# Designing a minibinder against a PqqD family protein from Cystobacter

A tryptophan, set on a strand among leucines and arginines, was the most distinctive residue of the site on this target, a PqqD family protein from Cystobacter. The binder was a helical protein of 78 residues. Every structure and outcome described here was computed, and none was measured.

Target sequence: MSSQWRYTKTPDLRLRPLKEHGYLLVFTPSRPRLHWLNLNAWLIFELCDGKTEEQLRQAYVAAVSRKLSPEEAWSQLQAGLAQLERIDVVRKSEAKEVYI

Starting binder: MSEKEFLEEILEFILDALTFLFVELKKEGYSSKEIAKALRKEASEQYKKIEKIVKDKKLKEKFSEILNSFIEELIKNN

Predicted starting complex, target first:
Amino acid sequence: MSSQWRYTKTPDLRLRPLKEHGYLLVFTPSRPRLHWLNLNAWLIFELCDGKTEEQLRQAYVAAVSRKLSPEEAWSQLQAGLAQLERIDVVRKSEAKEVYI
Amino acid sequence: MSEKEFLEEILEFILDALTFLFVELKKEGYSSKEIAKALRKEASEQYKKIEKIVKDKKLKEKFSEILNSFIEELIKNN
């Protein structure tokens, strides 16, 4: 039994969708940098609404199932979450908080 | 969307981001020299992304000139 991480969007981000070019521009004010999220990173970011990693896996695998195997999707998700966390676009926390 | 329209949309967002970055670094007590370096570094990194998408050299040169002038005005006026 491992503790579960939940992924949320970092607060106070500034966002600019560039739908026709397949990017989301994200400004992180705490580490003041502008980031370009490609379509896969953008989708992963959108799914980070308090989901656990397992919930994200299920949602992402379903969302990209027409193009990627579950194994490929899982690998992309893990890499994308690590990158988004590294640049402080998403944050993880332990699922120890009361959730009602 | 034309390359010109694309650059205009991105420019607006980048200028807003540079202004925000300036304000935050100023609040944290960084010097004008340190802030200028950070702004120029950020603008350079964004330009590298744009070079991969936009092919028109004259548009890219104009874009770069606008960024540099904007940074100079931010630093000069504050």
């Amino acid at each position: 039994m491992s503790s579960q991480w939940r992924y949320t969007k970092t607060p106070d981000l500034r966002l600019r969708p560039l739908k026709e070019h397949g990017y989301l521009l994200v400004f992180t004010p705490s580490r003041p940098r502008l980031h370009w999220l490609n379509l896969n990173a953008w989708l992963i970011f959108e799914l980070c609404d308090g989901k656990t990693e397992e919930q994200l896996r299920q949602a992402y695998v379903a969302a990209v199932s027409r193009k990627l195997s579950p194994e490929e999707a899982w690998s992309q998700l893990q890499a994308g979450l690590a990158q988004l966390e590294r640049i402080d676009v998403v944050r993880k926390s332990e699922a120890k908080e009361v959730y009602i | 969307m034309s390359e010109k329209e694309f650059l205009e949309e991105i420019l607006e967002f980048i200028l807003d981001a540079l202004t925000f970055l300036f304000v935050e670094l100023k609040k944290e007590g960084y010097s004008s020299k340190e802030i200028a370096k950070a702004l120029r570094k950020e603008a350079s990194e964004q330009y590298k992304k744009i070079e991969k998408i936009v092919k028109d050299k004259k548009l890219k040169e104009k874009f770069s000139e606008i960024l540099n002038s904007f940074i100079e005005e931010l630093i000069k006026n504050n």

In the starting model, that tryptophan, W36, touched I10 from the binder's first helix and Q46, K49, I50 and I53 from its second. Binder F6 and F13 lay against neighboring target residues, while binder E42 and E45 met target R33. Each variant was compared with the parent sequence, meaning the best design up to that point.

## I10L + E12Q

Both changes fell in the first helix, where I10 packed against target W36 and E12 had no stable partner. The variant underperformed in silico, and no reliable pose emerged. Leucine branches differently from isoleucine and may have fitted the tryptophan less well, but the lost charge at position 12 could also have mattered.

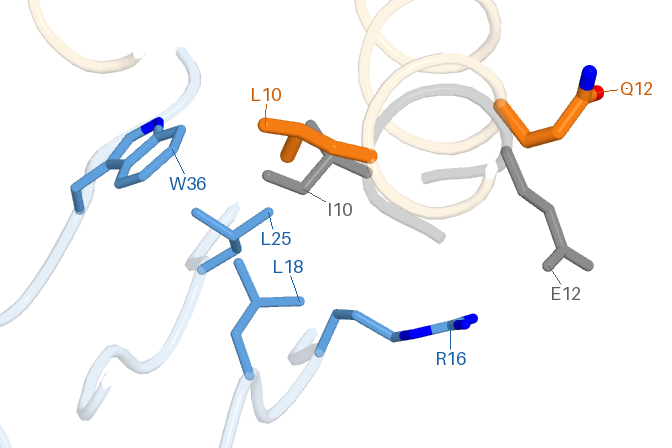
The I10L + E12Q changes near target R16, L18, L25 and W36, with old side chains in gray, new ones in orange and target residues in blue. These views use one predicted model apiece and draw its polar contacts as dashes; only those that persist from model to model count as bonds in the text.

## E12F + E42K

Binder E12 made no lasting contact, whereas E42, in the second helix, rested against target R33. This pair was predicted to be severely damaging, and the binder could not be placed with confidence. A lysine beside an arginine may have been repelled, although the new phenylalanine was an equally untested suspect.

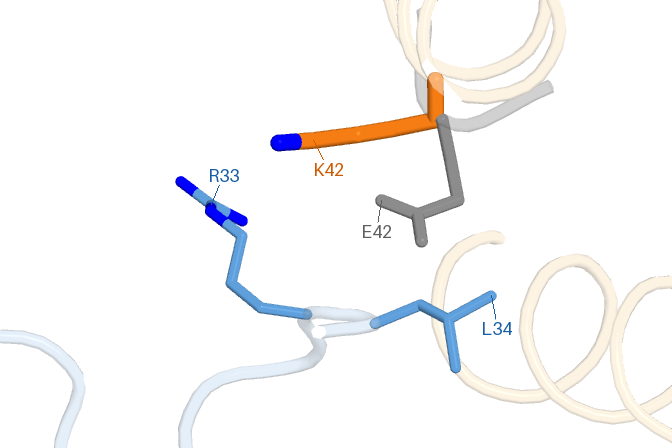
The E42K change, shown with target R33 and L34.

## E9D

In the first helix, E9 only grazed target R16. Shortening it to aspartate was predicted to be tolerated. D9 formed a salt bridge with R16, and binder M1 and E24 picked up contacts with target E20 and P32, respectively. These additions brought no net gain, so the parent sequence kept E9.

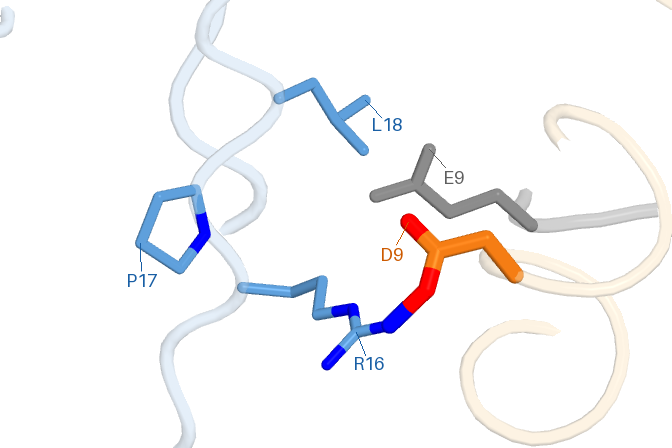
The E9D change beside target R16, P17 and L18.

## F6L + Q46L

Binder F6 lay against target L18 and H21, while Q46 packed on target L34 and hydrogen-bonded to its backbone and to W36. The double change was computed to be unfavorable and gave no trustworthy pose. Leucine's side chain cannot make glutamine's hydrogen bonds, which offered a plausible explanation, though position 6 had also lost its ring.

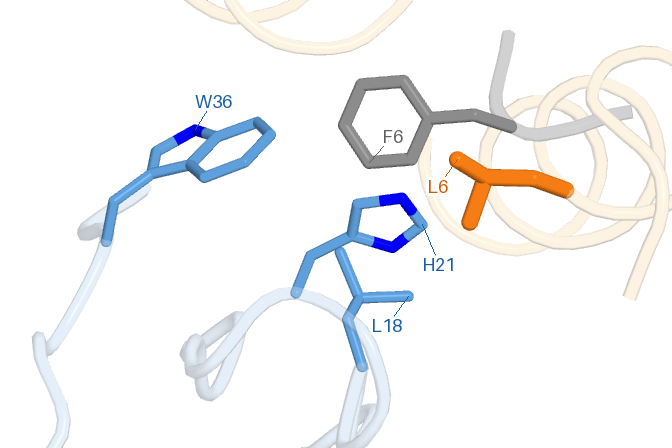
The F6L change among target L18, H21 and W36.

## F6Q + E42L

This variant replaced the binder ring that touched target L18 and H21, along with the glutamate next to target R33. It performed about as well as the parent sequence in silico and was not kept. Q6 hydrogen-bonded to target E20 and H21, L42 merely brushed target L34, and binder I50 left W36. Polar contacts may have compensated for lost packing. Neither original side chain appeared indispensable, which pointed tentatively to Q46L as the problem in the preceding variant.

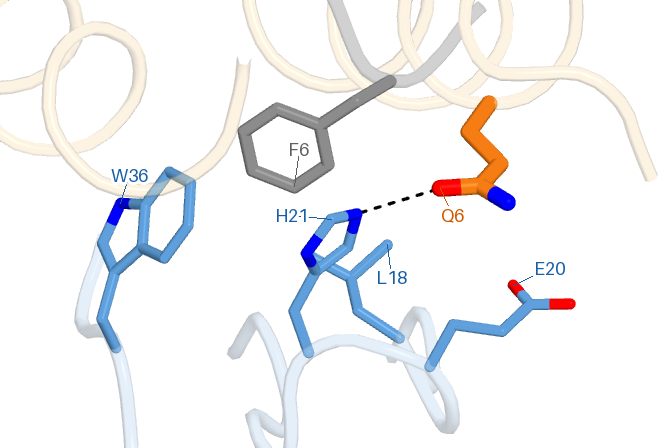
The F6Q change with target L18, E20, H21 and W36.

## K49H

K49, in the second helix, leaned on target W36. Histidine there was computed to be neutral, leaving the parent sequence in place. H49 packed against the same tryptophan, suggesting that the position supplied contact surface and did not need a full positive charge.

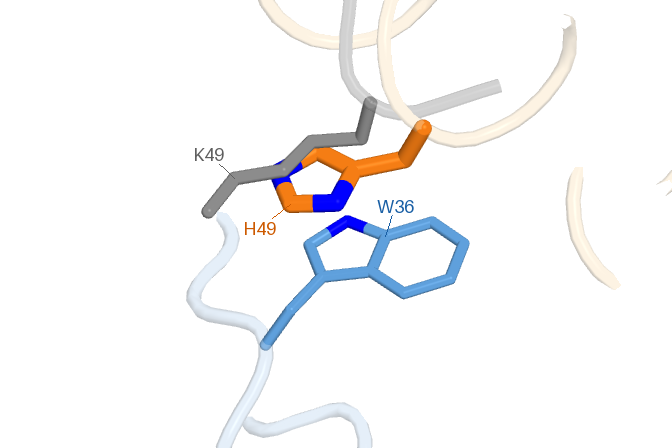
The K49H change next to target W36.

## M1L + F13T

The binder's terminal M1 scarcely reached target E20, while F13 packed against target R14, R16 and L34. The variant was predicted to be damaging, with no dependable pose. Threonine is too small to cover the surface that phenylalanine spanned, making F13T the likelier cause, although it was not tested alone.

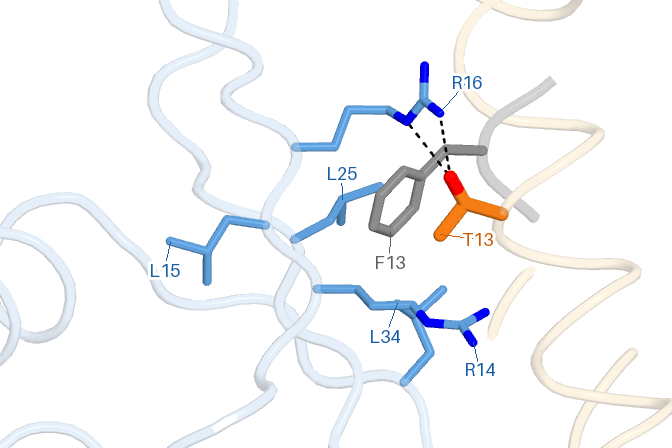
The F13T change facing target R14, L15, R16, L25 and L34.

## A17S

A17, midway along the first helix, made only glancing contact with target F27. Serine at this position was predicted to be strongly advantageous, and the variant became the parent sequence. S17 packed against target R33, and binder F6 gained contact with target L25. A small polar group may have suited the arginine's surroundings, but these modest contacts did not explain so large an effect.

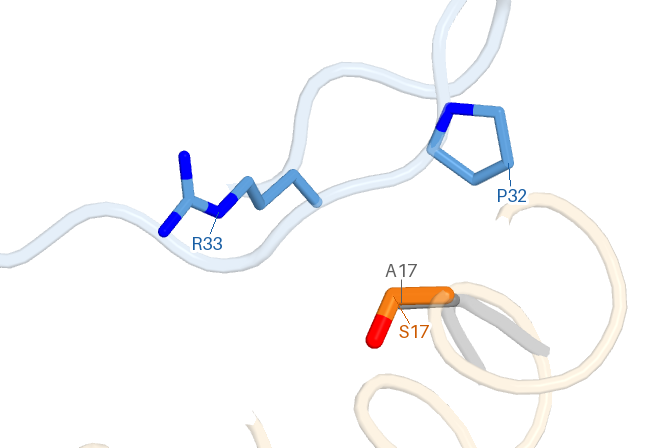
The A17S change near target P32 and R33, with the old binder laid onto the new pose.

## L25Y + K60Q

Neither binder L25, in the first helix, nor K60, in the third, touched the target consistently. The variant underperformed badly in silico. The new side chains also found no steady partners, yet the pose shifted: binder F6 left target L25, and binder M1 and E9 lost the packing and salt bridge they had made with target R16 in the parent sequence. The effect was presumably indirect and could not be assigned to either change.

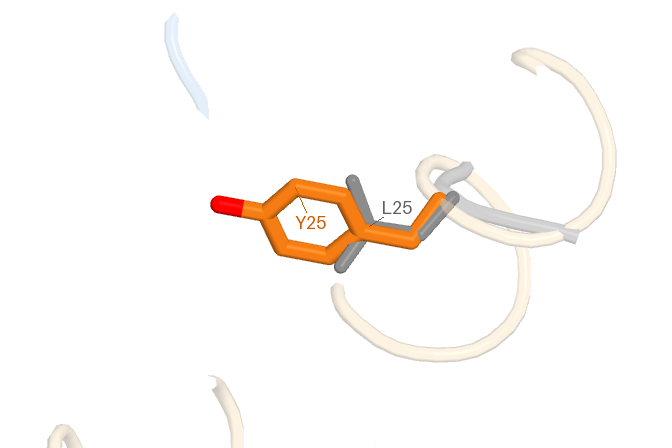
The L25Y change, with the old binder laid onto the new pose and no target residue close enough to be drawn.

## F20E + S32L

Binder F20, in the first helix, packed on target R31 and P32, while binder S32, in the second, had no regular contact. Together the changes were computed to be highly unfavorable. Binder E20 formed a salt bridge with target R14 and touched F27, and L32 stayed out of contact. As the pose moved, binder F6, I10 and F13 gained partners, but M1 left target R16 and F6 left target L25. New contacts evidently did not guarantee a better design.

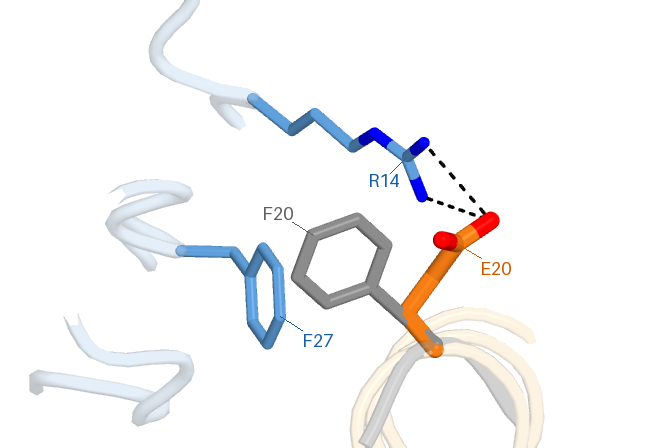
The F20E change with target R14 and F27, with the old binder laid onto the new pose.

## L21M + K49F

L21, in the first helix, had no steady partner, and K49 rested on target W36. This variant outperformed the parent sequence in silico, and both changes were carried forward. M21 reached target F27 and P32, while F49 packed against target Y23 as well as W36. The pose shifted, with binder F6 trading target L18 and L25 for H21 and W36, E9 gaining a backbone hydrogen bond with target R16, and M1 losing that arginine. Broader hydrophobic coverage at both ends of the site probably helped, though the two contributions could not be separated.

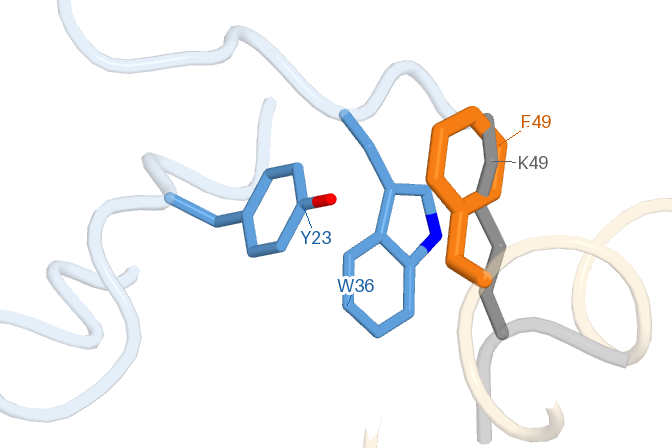
The K49F change alongside target Y23 and W36.

## K52M

K52, in the second helix, lay just within reach of target Y23. Methionine was predicted to be tolerated, without benefit, and was not retained. M52 likewise only skimmed the tyrosine. Elsewhere, binder F6 regained target L18, and E9 exchanged its backbone hydrogen bond with target R16 for packing and a salt bridge. Position 52 seemed too peripheral for added hydrophobicity to count.

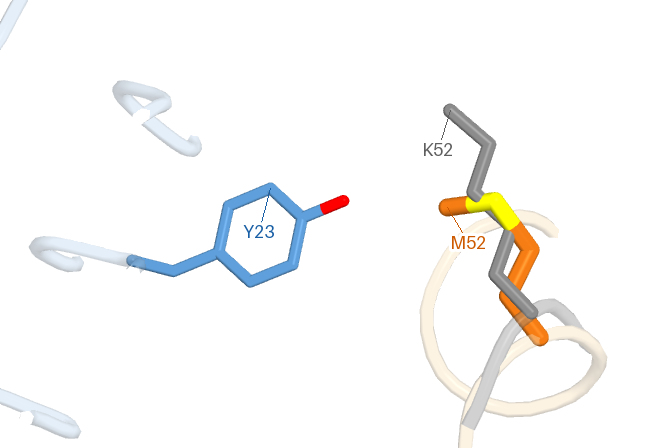
The K52M change near target Y23.

## E24Y + L25Y

In the parent sequence, binder E24 and L25 both touched target P32, in a loop. The pair of tyrosines was computed to be favorable and entered the parent sequence. Both packed on P32, a pairing that may have helped because aromatic faces sit well against proline rings. Binder F20 left target R14 and gained P29, F6 recovered target L18, and E42 reached target L34. L25Y had earlier belonged to a much poorer variant, so its value may have depended on the pose or the accompanying change.

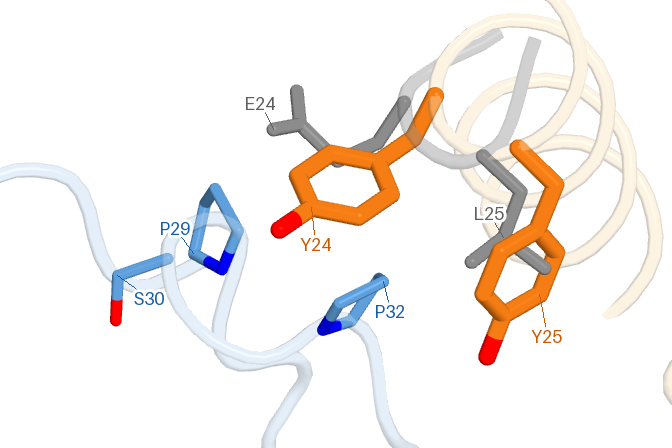
The E24Y + L25Y changes beside target P29, S30 and P32.

## F20E

Binder F20 now packed against target F27, P29 and P32. Glutamate, introduced alone this time, was computed to be roughly neutral, and the parent sequence kept phenylalanine. Binder E20 held on to F27 and formed a salt bridge with target R14, perhaps offsetting the lost proline contacts. This cast suspicion on S32L in the earlier pairing, although the parent sequence had changed since then.

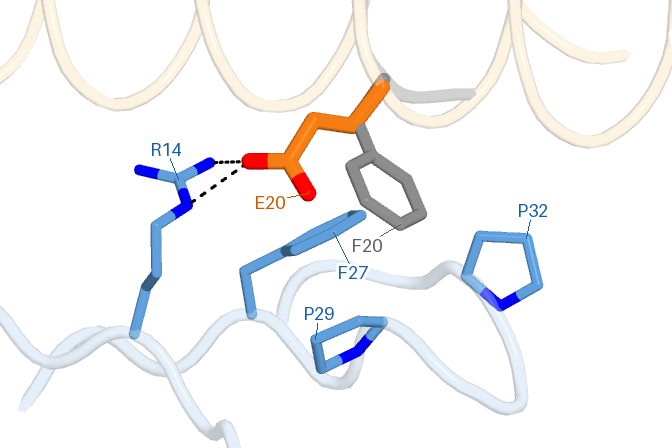
The F20E change among target R14, F27, P29 and P32.

## Q46W + I53N

In the second helix, Q46 packed on target L34 and hydrogen-bonded to W36, while I53 lay against target H21 and Y23. The combination was predicted to be very damaging. W46 contacted target L25, L34 and W36 but lacked the hydrogen bond, and N53 packed on and hydrogen-bonded to Y23 but lost H21. Binder F6 and I10 both left W36, and I10 also left target L25, despite new binder contacts with target R14 and R16. The bulky indole may have crowded the first helix away from W36. Both variants lacking Q46 fared worse, though each carried another change.

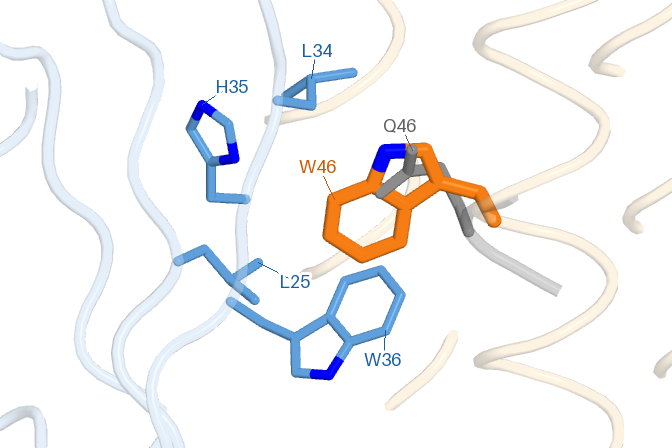
The Q46W change with target L25, L34, H35 and W36.

## I14V

I14, in the first helix, packed against target L34. The smaller valine underperformed in silico. V14 still touched L34, but binder I10 lost target L25 and F49 lost target Y23, while E9 gained contacts with target R16 and I53 with W36. Removing a single carbon may have loosened the surrounding hydrophobic packing.

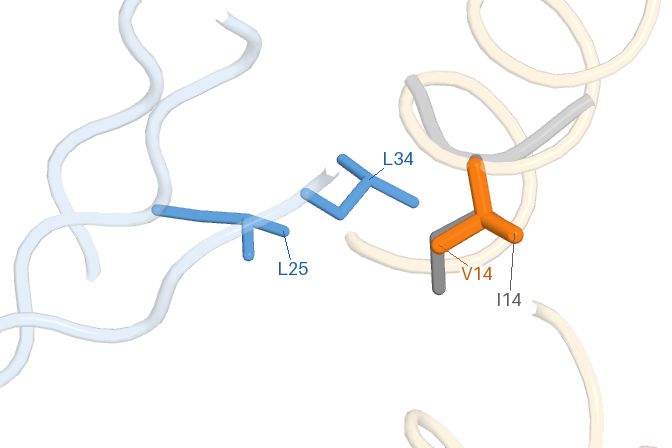
The I14V change next to target L25 and L34.

## The best design

The best design carried A17S + L21M + E24Y + L25Y + K49F. It far outperformed the starting binder in silico, and its interface was predicted with confidence.

Final binder: MSEKEFLEEILEFILDSLTFMFVYYKKEGYSSKEIAKALRKEASEQYKFIEKIVKDKKLKEKFSEILNSFIEELIKNN

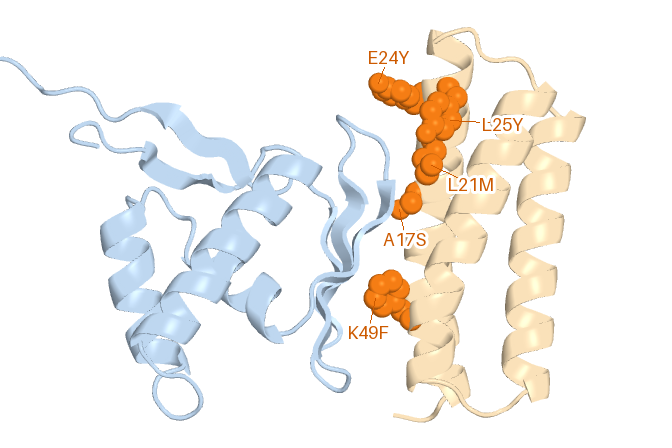
The whole final complex, with the target in pale blue, the binder in pale orange and side chains that differ from the start as orange spheres.

## What this target wants from a binder

The predictions favored hydrophobic coverage of the target's strands. Binder F6, I10 and F49 surrounded W36, F13 spread across R14 to R16, L25 to F27 and L34, and I53 met H21 and Y23. Against target L34, isoleucine at binder position 14 did better than valine. Toward target F27 and P32, the models favored a small serine at binder position 17, the clearest single gain, together with M21, Y24 and Y25, which arrived in paired changes.

Polar side chains had a place too: binder Q46 hydrogen-bonded to target W36, and E42 paired with target R33, although leucine at 42 was tolerated alongside F6Q. Binder positions 9, 20 and 52 accepted the alternatives tried, but extra salt bridges brought no predicted gain. With the caution that most evidence came from double changes, the predictions argued against shrinking binder positions 13 or 14, replacing Q46 with a hydrophobic residue, or placing a positive charge opposite target R33.